# Replacements in an antibody Fv modelled against a Halobacillus helix-turn-helix protein

The starting design was an antibody Fv, composed of VH and VL, placed against a helix-turn-helix domain-containing protein from Halobacillus. All structures and outcomes here came from structure prediction, and real binding may differ.

Target sequence: MEKDYDVKVRKAVGRKIKQLREEKGISQEEFAYLVGIDRTYISFIERGRRAPRLPMLYRIANVLEVPASSLVVEVKETPDNNR

Starting design: VH: DVQLQESGPSLVKPSQTLSLTCSVTGDFFEGGRWSWIRKFPGNRLEYMGYVFYDGGLGYNPSLKSRISITRDTSKNQYYLDLNSVTTEDTATYYCANNQGQYWGQGTLVTVSA VL: DIVLTQSPATLSVTPGNSVSLSCRASQSISKYLHWYQQKSHESPRLLIKYASTLLSGIPSRFSGSGSGTDFTLSINSVETEDFGMYFCQQDNSEPYTFGGGTKLEIK

Predicted complex (target, then binder):
Amino acid sequence: MEKDYDVKVRKAVGRKIKQLREEKGISQEEFAYLVGIDRTYISFIERGRRAPRLPMLYRIANVLEVPASSLVVEVKETPDNNR
Amino acid sequence: DVQLQESGPSLVKPSQTLSLTCSVTGDFFEGGRWSWIRKFPGNRLEYMGYVFYDGGLGYNPSLKSRISITRDTSKNQYYLDLNSVTTEDTATYYCANNQGQYWGQGTLVTVSA
Amino acid sequence: DIVLTQSPATLSVTPGNSVSLSCRASQSISKYLHWYQQKSHESPRLLIKYASTLLSGIPSRFSGSGSGTDFTLSINSVETEDFGMYFCQQDNSEPYTFGGGTKLEIK
């Protein structure tokens, strides 16, 4: 099934995107229009259900007026014996 | 300037698989939600499911065991397969995009012995 | 599943009069409610998205309002080309659903 780390990454990135969108006062439908994608896809990204591919992440960052690197938020893996 | 057109058989026998193709002319864009919707006799509409350009899916749970939606981005097409059909699957089938702004003309599929 | 209940099922009106069509959701769908018109032998036509945003090319006699669970499509001074079926549709929550429709017919 889906890895815990992958879920954490998608949710962390999604929360950051949602935070930045809300700080700009932009609705999901307006944001989707500006990025050029379907509103439900934006909703899935923000909720961590879908991860944007790298080119989409850059388009999102451009609309949010932030560096794309700021959307690549830090997520720590659960420690194991090999770390 | 996006156009959608459904194609496939108009008559399918019970227990067979109904297979339809939606051909997209114009921009089969990455952010689009590519949907299948059907209209039963009596004017009832059912949202069957969708595929995103990246392969992400959503199916109506009432159809989950029978439905498959796929796409071929190199051909600008996406597809509907509905298994084990019965006469209750007789409907006009539509493909649609952009929250239903673009619709195909619809294709009537009759399920009959 | 979110149930959209449209009322009335049939609405008879004399051209020139104004009407309102109701769509009620079984739980909140925010503003993610869309209105379609479908005439005989045609594909559905999107009139209004996000409860109140009129699509380009749709006559200004059409308007939408509401949020949450209660939504209204209004037609000022109905014209003969307005007769047909009207459906509401939500994409707030999966599975996405349609209302049962309202038939607008000449009185």

Residues are numbered sequentially along each chain, and binder residues carry VH or VL. VH CDR-H1 met target D38 and T40, while CDR-H2 lay against target Y41, F44 and R50. All VL CDRs converged on target R39, with further contacts to target E29, T40 and R49. Each mutant was compared with the template, the best design up to that point.

## VH F52L/VL Y50L

VH F52 in CDR-H2 packed against target Y41 and F44, and VL Y50 in CDR-L2 against target E29 and R39. With leucine at both positions, the mutant was predicted to bind worse. It could not be placed reliably on the target. Losing flat aromatic surfaces may have mattered, but the replacements could not be judged separately.

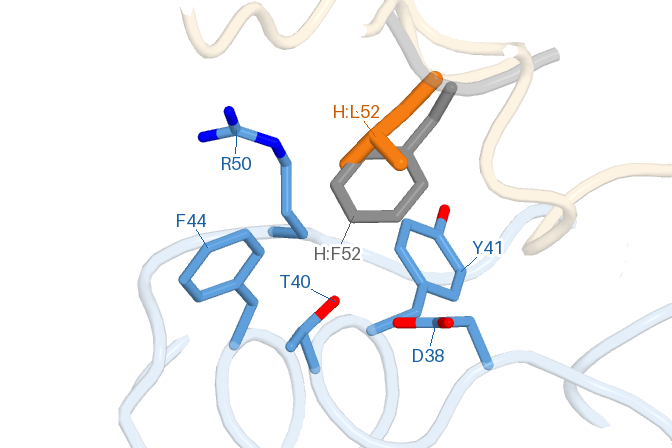
VH F52L near target Y41 and F44, with the old side chain gray, the new one orange and target residues blue. Throughout, dashed lines are the polar contacts of just the one model drawn; the text goes by what most predictions agree on, which may be fewer bonds.

## VH F52L/VL Y50W

The same leucine was paired with tryptophan in place of VL Y50, which had rested on target E29 and R39. Predicted binding went down sharply, again without a dependable pose. Keeping an aromatic ring in CDR-L2 was thus insufficient in this combination.

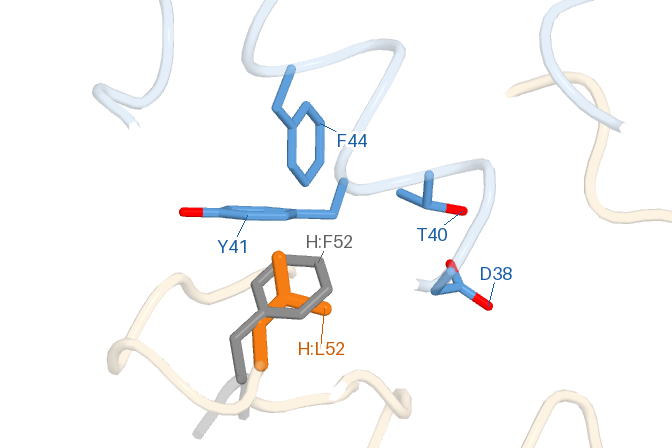
VH F52L beside target D38, T40, Y41 and F44.

## VL Y32A/D91S

VL Y32 in CDR-L1 lay against target E29 and R39. VL D91 in CDR-L3 formed a salt bridge and a backbone hydrogen bond with target R39 and touched target T40. The modelled mutant appeared to be a much weaker binder. Its position was uncertain, plausibly because the arginine had lost both a ring and a countercharge.

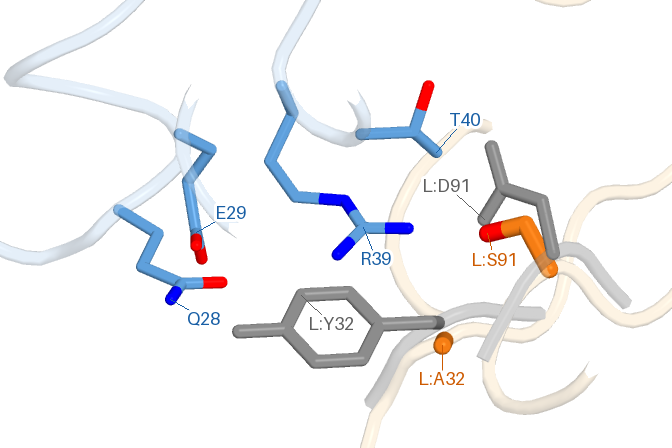
VL Y32A/D91S, superimposed on the earlier design's pose, near target E29, R39 and T40.

## VH F52I

Here only VH F52, the ring against target Y41 and F44, was replaced. Predicted binding deteriorated greatly, and no trustworthy pose emerged. Isoleucine is also hydrophobic, so the site probably depended on the shape of phenylalanine.

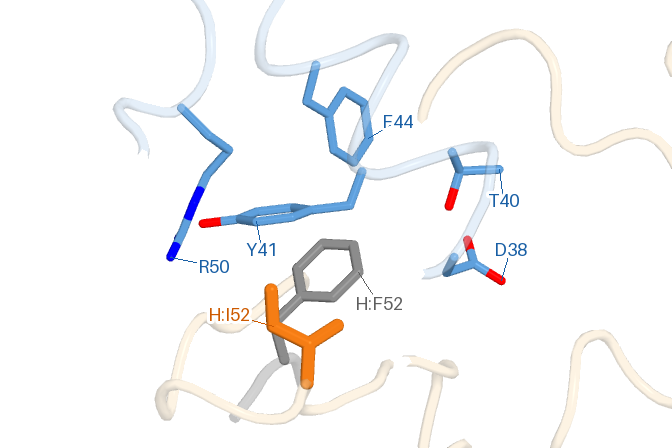
VH F52I near target T40, Y41 and F44.

## VL N92D

VL N92 in CDR-L3 only grazed target R39. Aspartate was predicted to make the binder superior to the template. Its contact remained marginal, while VH F52 gained packing against target D38. Added negative charge near the arginine may have helped, although the direct contacts did not explain the gain. This mutant became the template.

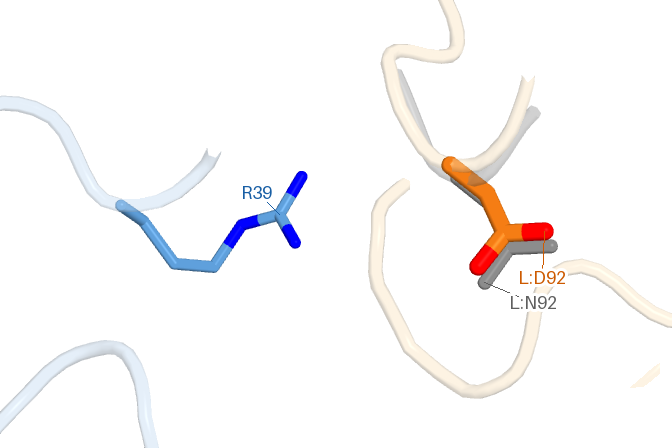
VL N92D beside target R39.

## VH Y50F/VL E94D

VH Y50 in CDR-H2 hydrogen-bonded to target R50. VL E94 in CDR-L3 packed on target F44 and formed a salt bridge with target R49. The mutant was predicted to bind better.

VH F50 now packed against target F44, and VL D94 kept the glutamate's contacts while adding a salt bridge to target R47. VH F52 exchanged target D38 and R50 for T40. Target R50 paired with VH D54 but lost its hydrogen bond to the VH L57 backbone. Either the aromatic packing or the better-placed carboxylate could have been responsible. Both replacements joined VL N92D in the template.

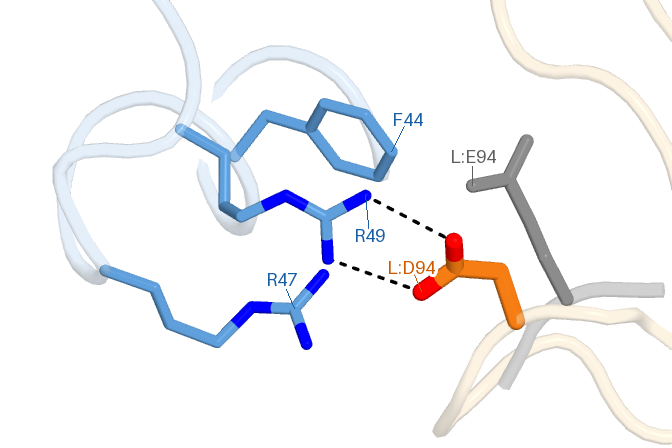
VL E94D with target F44, R47 and R49.

## VH F29Y

VH F29 in CDR-H1 rested on target loop residues G36 and I37. With tyrosine, predicted binding stayed about level. The new residue hydrogen-bonded to the backbone of both but packed only on G36, perhaps an even trade. The template was retained.

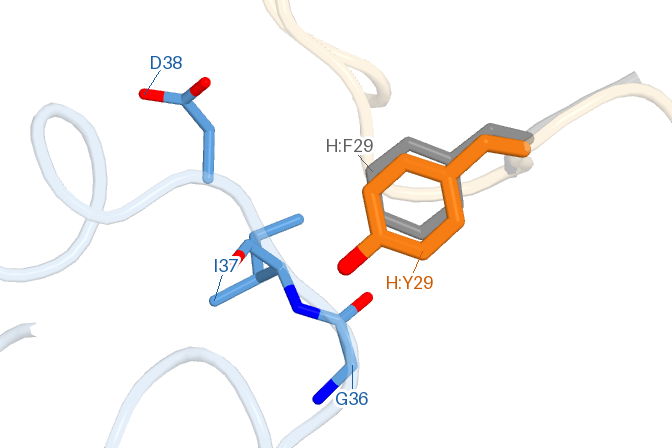
VH F29Y beside target G36, I37 and D38.

## VH F52Y/Y53N

VH F52 packed on target T40, Y41 and F44, and its neighbour VH Y53 on target I37, Y41 and M56. In the model, this mutant seemed a weaker binder.

VH Y52 hydrogen-bonded to target T40 and the Y41 backbone and packed on target D38, Y41 and R50, but left F44. VH N53 made no consistent contact. The salt bridges from VH D54 to target R50 and from VL D94 to target R47 also disappeared. New hydrogen bonds apparently failed to offset these losses, and neither replacement was carried forward.

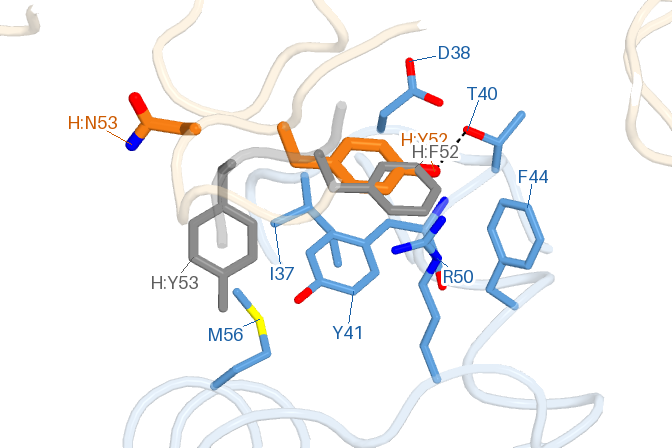
VH F52Y/Y53N among target I37, T40, Y41, F44 and M56.

## VH G56E

VH G56 in CDR-H2 made only slight contact with target R50. Predicted binding deteriorated with glutamate, even though it packed against that arginine and formed a salt bridge. The contacts did not account for this, but the loop may need glycine's backbone freedom.

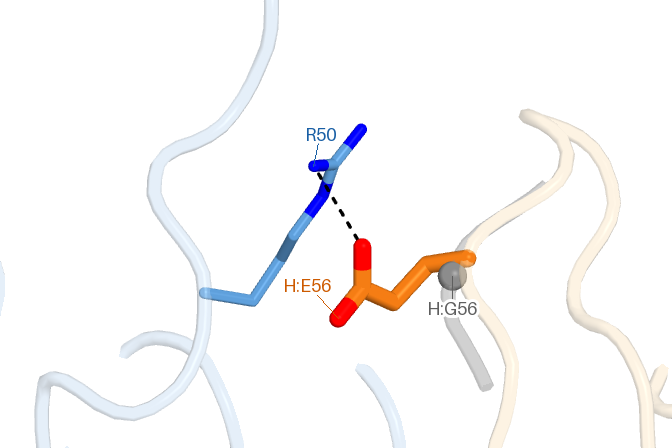
VH G56E next to target R50.

## VH D54Q/Q99R

VH D54 in CDR-H2 packed on and hydrogen-bonded to target Y41, paired with target R50, and reached target R53 through a backbone hydrogen bond. VH Q99 in CDR-H3 brushed target D38 and R39. The mutant was predicted to be far inferior to the template.

VH Q54 still packed on target Y41 but had only a backbone hydrogen bond to target R50, and VH R99 found no stable partner. VH F29 and Y53 both lost target I37. Together the replacements made the binder more positive, which probably suited this arginine-rich surface poorly.

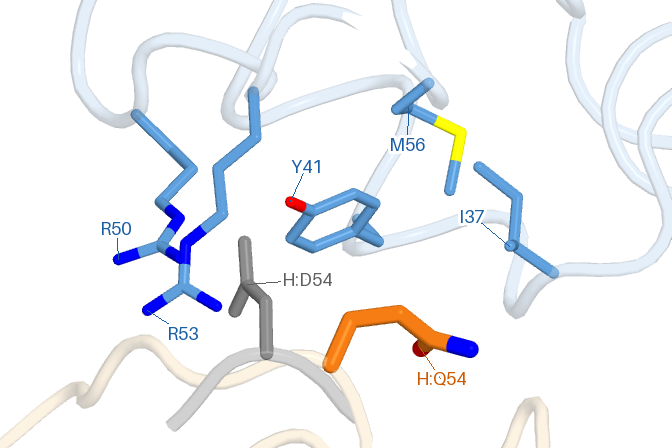
VH D54Q near target Y41, R50 and R53.

## VH F52D/VL Y96H

VH F52 covered target T40, Y41 and F44, while VL Y96 in CDR-L3 touched target T40. This mutant was expected to bind far worse.

VL H96 kept its contact. VH D52 stayed on target Y41 and paired with target R50, but left T40 and F44. VH G31 and R33 lost their backbone hydrogen bond and salt bridge, respectively, to target D38, and VH R33 approached the like-charged target R50. Placing a charge in the aromatic cluster was a plausible cause, though it was not tested alone.

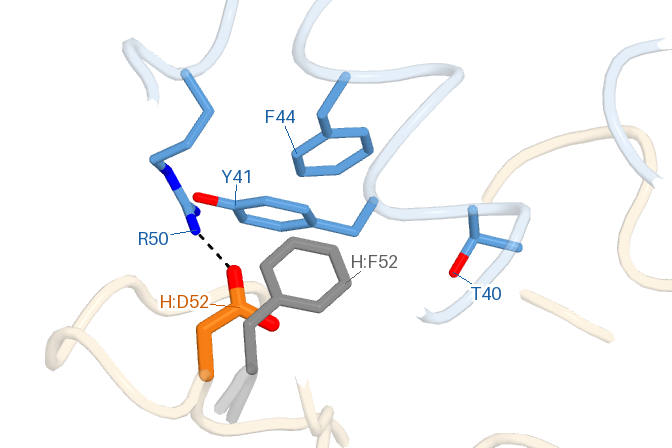
VH F52D with target T40, Y41, F44 and R50.

## VL Y32L

In the template, VL Y32 packed against target R39. Predicted binding went down with leucine. That contact persisted, but the salt bridge from VL K31 to target E29 was lost, as was packing of VL D91 on target T40 and VH F29 on target I37. A flat ring may support the arginine and its surroundings better than a branched chain.

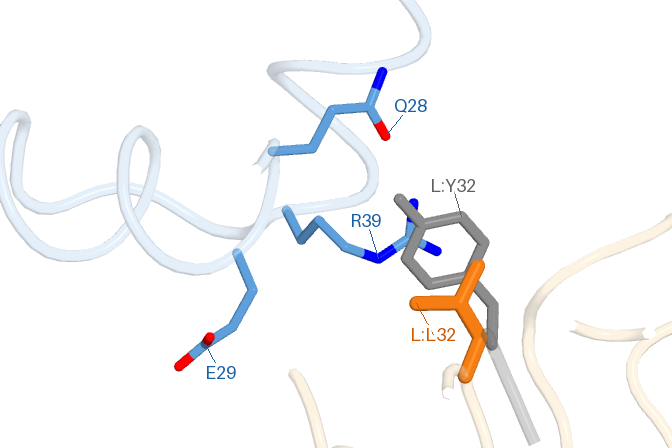
VL Y32L near target Q28, E29 and R39.

## VL D91N

VL D91 held target R39 by a salt bridge and a backbone hydrogen bond, and packed on target T40. The modelled asparagine mutant appeared to be a much weaker binder.

Of those contacts, only the backbone bond survived, and the pose shifted. VH E30 moved onto target Y41, VH F29 left target G36 and I37, and VH R33 lost its salt bridge to target D38. Since asparagine is nearly the same size as aspartate, the charge probably anchored the pose.

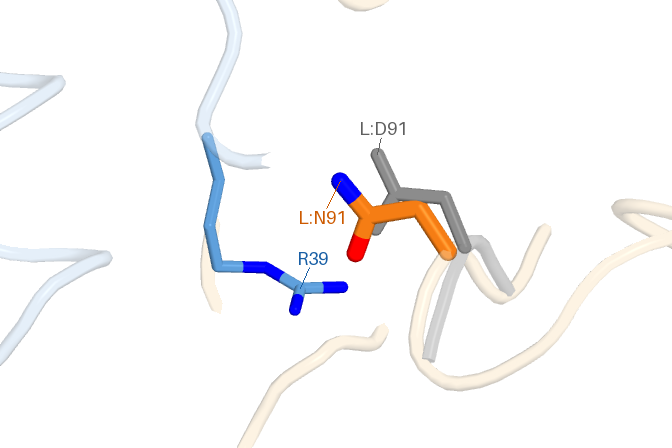
VL D91N at target R39, with the old binder superimposed on the new pose.

## VH R33A

VH R33 in CDR-H1 packed and formed a salt bridge with target D38, and hydrogen-bonded to target T40. Predicted binding deteriorated with alanine, which retained only the packing. VH N98 gained a hydrogen bond to target D38, but this apparently could not substitute for the charge pair.

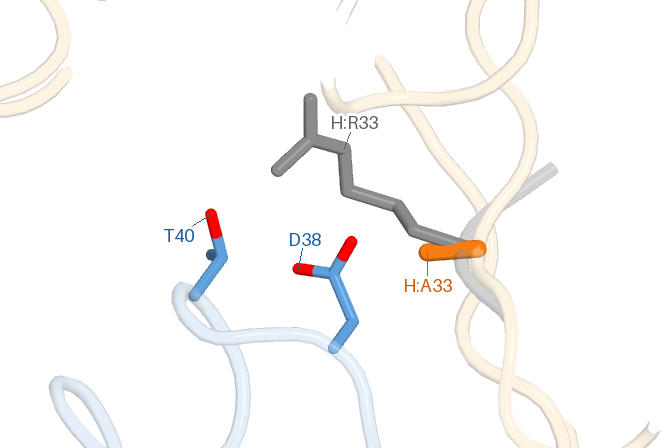
VH R33A beside target D38 and T40.

## VH G31E/G56V

VH G31 in CDR-H1 made a backbone-to-backbone hydrogen bond with target D38, and VH G56 sat at the edge of target R50. The replacements were predicted to leave the binder far inferior to the template.

VH E31 gave up that bond and paired with target R59, VH V56 packed on target R50, and VL D94 lost target R47. Side chains at either glycine position may have distorted the loops.

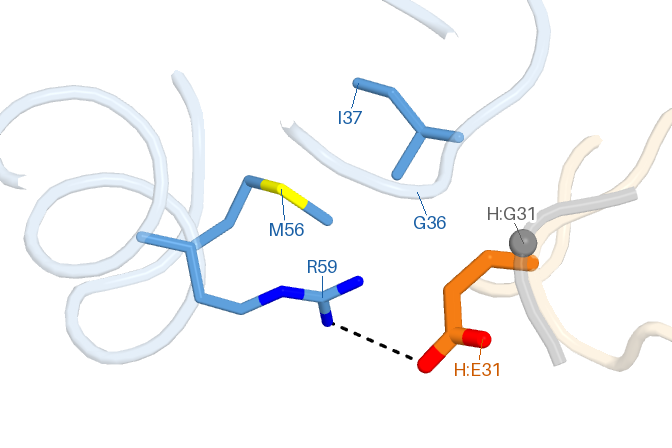
VH G31E near target G36, I37, M56 and R59.

## The final design and what the target favored

The best design carried VH Y50F and VL N92D/E94D. It was predicted to bind far better than the starting design, with moderate confidence in the modelled interface.

Final design: VH: DVQLQESGPSLVKPSQTLSLTCSVTGDFFEGGRWSWIRKFPGNRLEYMGFVFYDGGLGYNPSLKSRISITRDTSKNQYYLDLNSVTTEDTATYYCANNQGQYWGQGTLVTVSA VL: DIVLTQSPATLSVTPGNSVSLSCRASQSISKYLHWYQQKSHESPRLLIKYASTLLSGIPSRFSGSGSGTDFTLSINSVETEDFGMYFCQQDDSDPYTFGGGTKLEIK

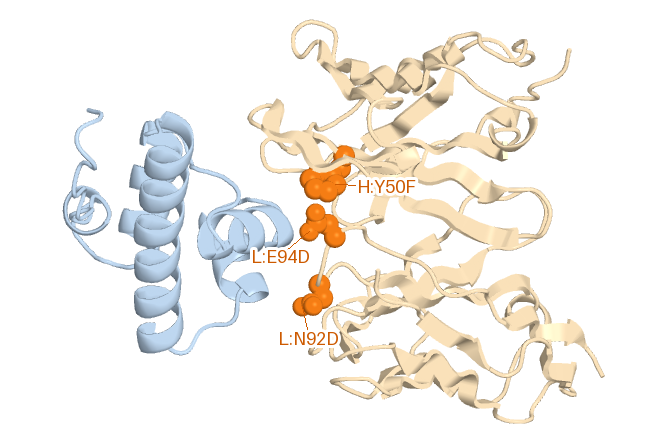
The whole final complex, with the target pale blue, the binder pale orange and side chains differing from the start as orange spheres.

The predictions favored carboxylates facing the target's arginines, most clearly VL D91 at R39, with VL D92 nearby. VL D94 at target R47 and R49 and VH D54 at target R50 fitted this pattern, although neither was tested alone. Target D38 was best met by the positive VH R33, alongside the VH G31 backbone.

Aromatic rings supplied the packing. Phenylalanine was preferred at VH 52 against target T40, Y41 and F44, flanked by VH F50 and Y53. Tyrosine was preferred to leucine at VL 32 against target R39, while VH 29 accepted phenylalanine or tyrosine.

The predictions argued against making VH F52 or VL Y32 aliphatic, neutralizing VL D91 or VH R33, and adding side chains at VH G56 or, less certainly, VH G31. A new salt bridge did not by itself ensure better predicted binding.